Client: The target is a DUF2625 family protein from Leifsonia: MAGLQLTEWSTLGAIAVHTGGLLLDNRWLRMLGGGAHGLPALAEQNSLESSRSHLVVAFDVLGGQFAIDGGGLGIAAGEVCYWGPDTLAWSGIGVGYSAFLRWALGGGLAEFYGSLRWEGWQEENRVLRMDQGWSLYPPPFAEQGKDANAVSRASVPFGELLGFYADVARQL

The starting nanobody, numbered sequentially along its chain, is: QVQLQESGGGLVQAGGSLRLSCVASGRSISNDLNVWFRQAPGKERKFVAAIFRSSTLYAESVKGRFTISRDNAKNTVHLQMNSLKPEDTAVYYCHSYSIPDDEEYWGKGTQVTVSS

Consultant: Every structure and outcome we discuss is a model's prediction, and none is a measurement.

Client: How does a candidate with D32F in CDR1 and F52I in CDR2 fare?

Consultant: It scores far below the starting design and has no reliable predicted pose. The binder's D32 makes no steady contact, but its F52 packs against F164, V168 and Q171 in a target helix. A smaller, branched isoleucine may cover that surface poorly, though either swap could be responsible. The start remains the working design.

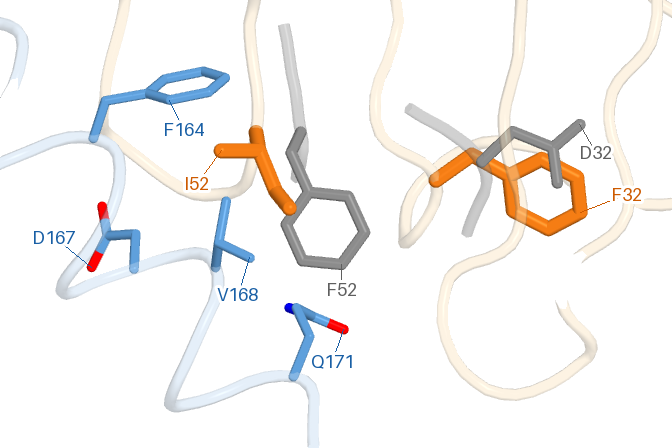
F52I and D32F with target residues F164, D167, V168 and Q171, showing old side chains in gray, new ones in orange and the target's residues in blue. In every panel, a dashed line is a polar contact in that particular model; some don't hold up in repeat predictions, and the text doesn't count them.

Client: What about V35E in CDR1, Y58V in CDR2 and D102N in CDR3?

Consultant: That combination is predicted to be neutral, so it is not kept. V35 rests on the target's Y137, which glutamate only grazes, and position 58 stays peripheral with either side chain. N102 removes a negative charge from beside the target's E143 but loses most of that contact. The binder's L33 lets go of Y137 and P139, while its E104 and W106 pick up Y137, so gains and losses may cancel.

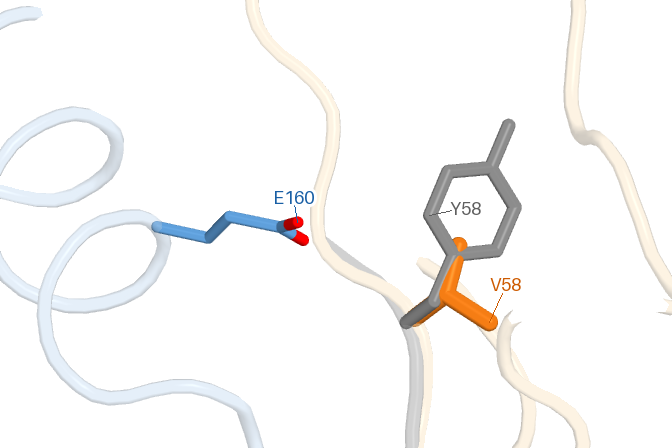
Y58V beside the target's E160.

Client: And S54T with S55A, both in CDR2?

Consultant: Predicted affinity is higher, and this becomes the working design. T54 brushes the target's Q171, where serine had no steady contact. A55 still packs on the target's F164 and D167, although it gives up serine's hydrogen bond to D167. The binder also loses F52's contact with F164 and R53's hydrogen bond to Q171. Alanine may suit the neighboring aromatic ring better, but the contacts do not clearly explain the gain, and neither swap can take sole credit.

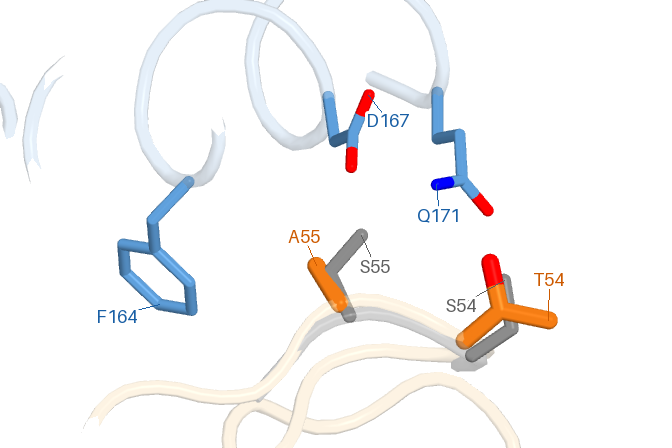
S55A and S54T with the target's F164, D167 and Q171.

Client: What does F52Y do by itself?

Consultant: It scores below the working design and is dropped. In the working design, F52 lies against the target's V168, Q171 and L172. Tyrosine keeps V168 and Q171 but trades L172 for F164. Its hydroxyl gains no hydrogen bond, so I infer that the extra polar group fits this largely nonpolar patch poorly.

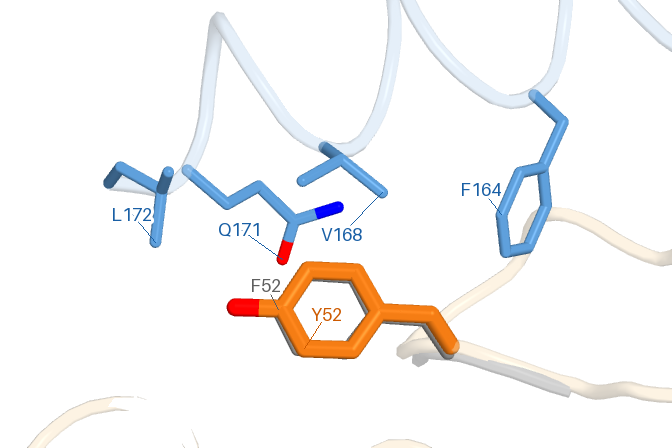
F52Y with the target's F164, V168, Q171 and L172.

Client: Suppose CDR2 takes R53L, L57I and Y58V together?

Consultant: The set is predicted to be strongly deleterious, with no dependable pose, and is discarded. R53 lies against the target's Q171, and L57 nestles among its V156, E160, L161 and F164. Isoleucine is just as hydrophobic but branches closer to the backbone, which may spoil that fit. Y58V appeared in a neutral candidate, so I suspect the other swaps more.

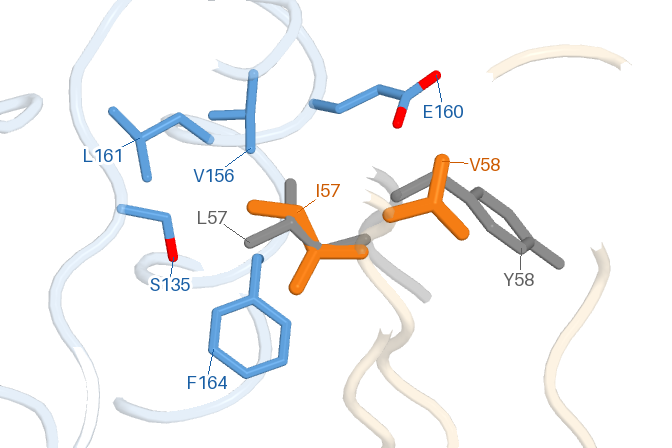
L57I and Y58V with the target's S135, V156, E160, L161 and F164.

Client: How about L33S in CDR1 with I99L in CDR3?

Consultant: Predicted affinity is much lower, and no convincing complex forms, so the working design stays. L33 covers the target's Y137 and P139, while I99 meets its F141. A small, polar serine would leave the first pair of rings less covered. That seems more disruptive than exchanging isoleucine for leucine, but this candidate cannot separate the two.

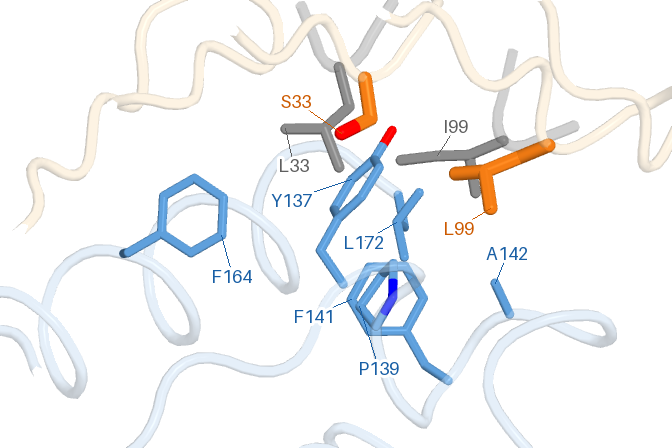
L33S and I99L with the target's Y137, P139, F141, A142, F164 and L172.

Client: What comes of A50D and L57V in CDR2, plus D102S?

Consultant: This candidate falls far below the working design, with no trustworthy pose, and is set aside. A50 sits at the edge of the target's F164, so aspartate would put a charge near a hydrophobic ring. Valine shortens the side chain that reaches the target's V156 and L161, and serine changes the one against E143. Any of these could contribute.

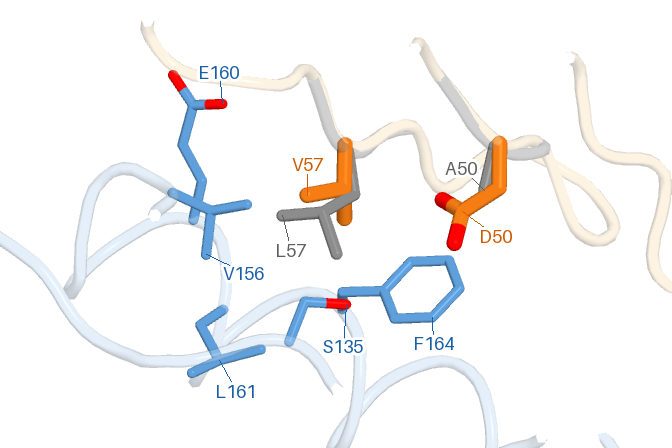
L57V and A50D laid onto the earlier design's pose, with the target's S135, V156, E160, L161 and F164.

Client: And one swap in each CDR: L33P, F52V and Y97S?

Consultant: Together they are predicted to be highly deleterious, leaving the pose uncertain, and none is kept. L33 normally meets the target's Y137 and P139, F52 its V168, Q171 and L172, and Y97 its A142. Every replacement is smaller, and proline also constrains the backbone. Lost packing is a plausible cause, though I cannot assign it to one position.

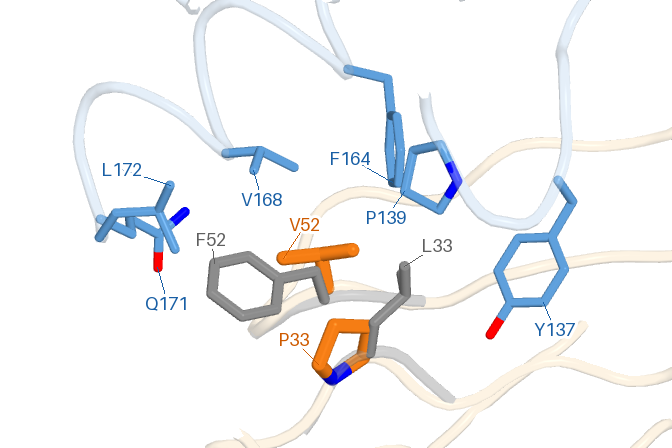
F52V and L33P laid onto the earlier design's pose, with the target's Y137, P139, F164, V168, Q171 and L172.

Client: What happens with D102R alone?

Consultant: Predicted affinity is lower, so D102 stays. Arginine might seem a natural partner for the target's acidic E143, yet it only packs there, as aspartate does, without forming a salt bridge. Hydrogen bonds to the target's Q144 appear from the backbone of R102 and from Y97, while F52 loses Q171. That loss may matter, but the contacts give no clear explanation.

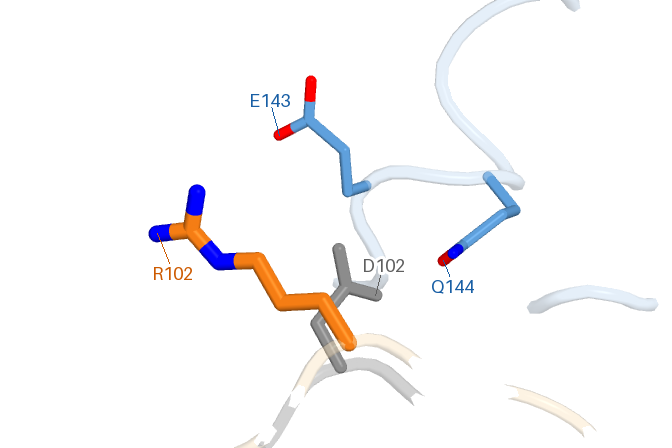
D102R with the target's E143 and Q144.

Client: And I99L alone?

Consultant: It is predicted to be beneficial and joins the working design. Leucine keeps the contact with the target's F141 and adds A142, suggesting that its shape suits this nonpolar stretch of loop. Elsewhere, T54 gains a backbone hydrogen bond to the target's Q171, and Y97 bonds to the backbone of Q144. This also points to L33S as the likely problem in the earlier pairing.

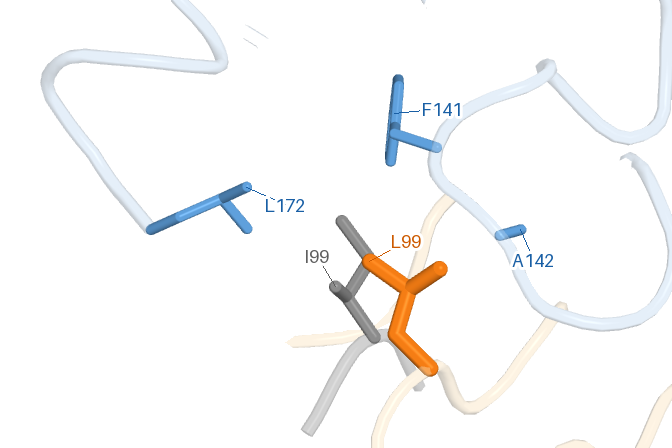
I99L with the target's F141, A142 and L172.

Client: Where do Y97S and L99D, both in CDR3, leave us?

Consultant: Far below the working design, which stands; the candidate has no credible pose. Y97 packs on the target's A142 and Q144 and hydrogen-bonds to the Q144 backbone, a reach that serine probably cannot match. Aspartate would bring a charge to where L99 covers F141 and A142. Both swaps plausibly weaken the hold on this target loop.

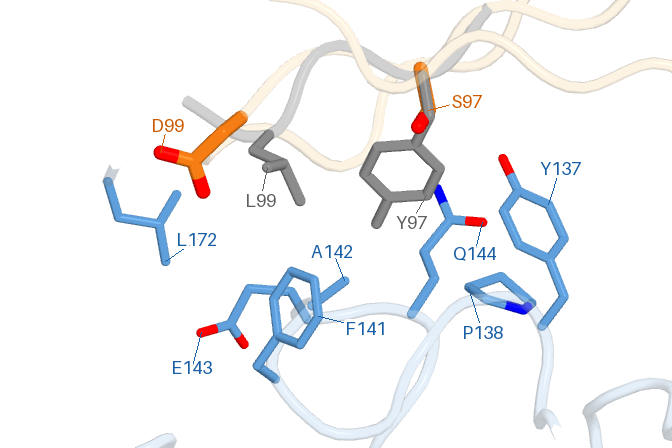
Y97S and L99D laid onto the earlier design's pose, with the target's Y137, P138, F141, A142, E143, Q144 and L172.

Client: What about N31G in CDR1, R53K in CDR2 and E104G in CDR3?

Consultant: The candidate scores above the working design and replaces it. Position 31 has no steady contact before or after, and position 104 only skims the target's Q144. K53 preserves arginine's packing on the target's Q171 and the hydrogen bond to its backbone. In the framework, E60 gains a hydrogen bond to the target's Q132, loses its backbone bond to S155 and comes near the like-charged D131. The glycines may let the loops settle differently, but these mixed changes identify no cause.

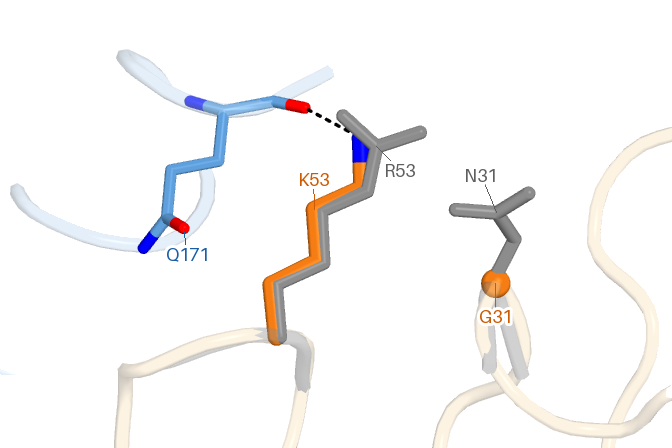
R53K and N31G with the target's Q171.

Client: How does H95P, at the base of CDR3, compare?

Consultant: Its predicted affinity is much lower, so it is not adopted. H95 both packs on the target's Y137 and hydrogen-bonds to it, whereas proline makes no steady contact. The binder's F47 and A50 now meet Y137, and Y97 loses A142 and its bond to Q144. Histidine seems to anchor Y137 in a way that also positions CDR3.

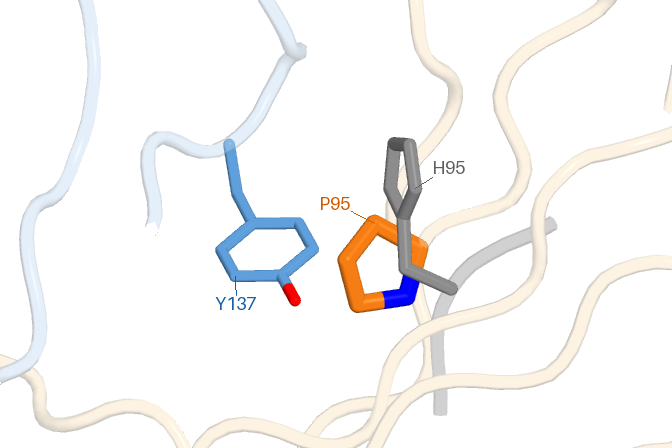
H95P beside the target's Y137.

Client: What if we combine A55Y and L57F in CDR2 with Y97V?

Consultant: That is predicted to be severely deleterious and yields no reliable pose, so nothing carries forward. A55 sits against the target's F164 and D167, and L57 already fits between V156 and the helix, so aromatic rings may crowd both sites. Valine also lacks the ring and hydroxyl that Y97 presents to the target's P138, A142 and Q144. Their separate effects are unresolved.

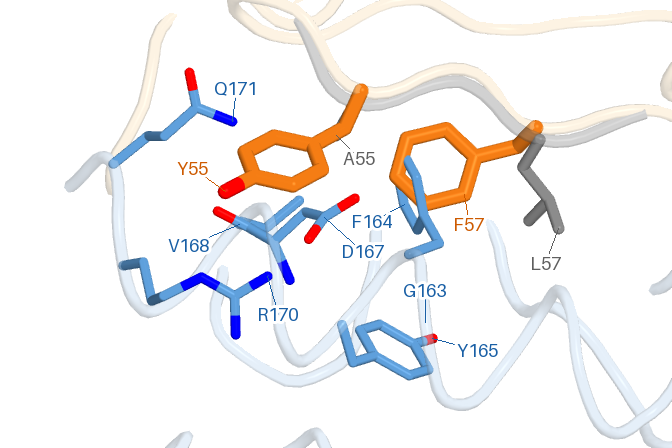
L57F and A55Y laid onto the earlier design's pose, with the target's G163, F164, Y165, D167, V168, R170 and Q171.

Client: What does F52I do without a partner swap?

Consultant: It scores far below the working design and is rejected. Isoleucine packs only on the target's F164, giving up V168, Q171 and L172. The binder's L99 picks up L172, apparently without compensating. Taken with F52Y, this suggests that the site favors a side chain that is both aromatic and nonpolar.

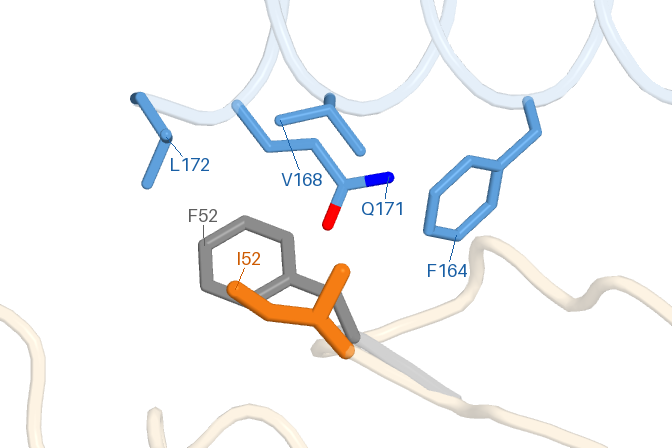
F52I with the target's F164, V168, Q171 and L172.

Client: And H95V together with D102R?

Consultant: Predicted affinity is far lower, and the working design is unchanged. Valine, like proline, has no steady contact with the target's Y137, which F47 meets instead. R102 keeps E143 but lacks the backbone bond that D102 makes to Q144, and Y97 loses A142 and Q144. The resemblance to H95P implicates the loss of histidine, though D102R was also unfavorable alone.

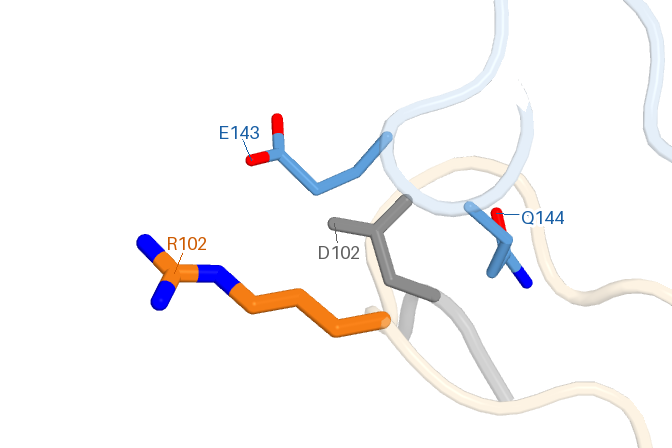
D102R with the target's E143 and Q144.

Client: Which design comes out best overall?

Consultant: The one carrying N31G, R53K, S54T, S55A, I99L and E104G. It scores far above the start and has a confidently predicted interface. Its sequence is: QVQLQESGGGLVQAGGSLRLSCVASGRSISGDLNVWFRQAPGKERKFVAAIFKTATLYAESVKGRFTISRDNAKNTVHLQMNSLKPEDTAVYYCHSYSLPDDEGYWGKGTQVTVSS

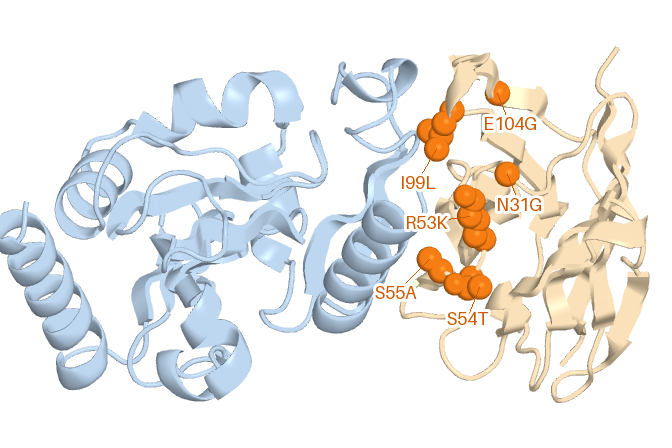
The whole final complex, with the target in pale blue, the binder in pale orange and side chains that differ from the start as orange spheres.

Client: So what does this target want from a binder?

Consultant: Along the target's helix from E160 to Q171, the predictions favor phenylalanine at binder position 52 and leucine at 57, with a small residue at 55 and hydrogen bonds to Q171 from K53 and T54. Around the target's Y137, they favor histidine at 95, supported by L33, V35 and F37. On the target loop from P138 to Q144, they favor tyrosine at 97 and leucine at 99. The framework adds salt bridges from E60 to the target's R129 and from K63 to the target's E160.

The predictions argue against replacing F52 or H95, and against arginine at 102 despite the nearby acid. Shrinking L33 or Y97, reshaping L57 and putting a charge at 50 or 99 also look risky, although those swaps appear only in combinations.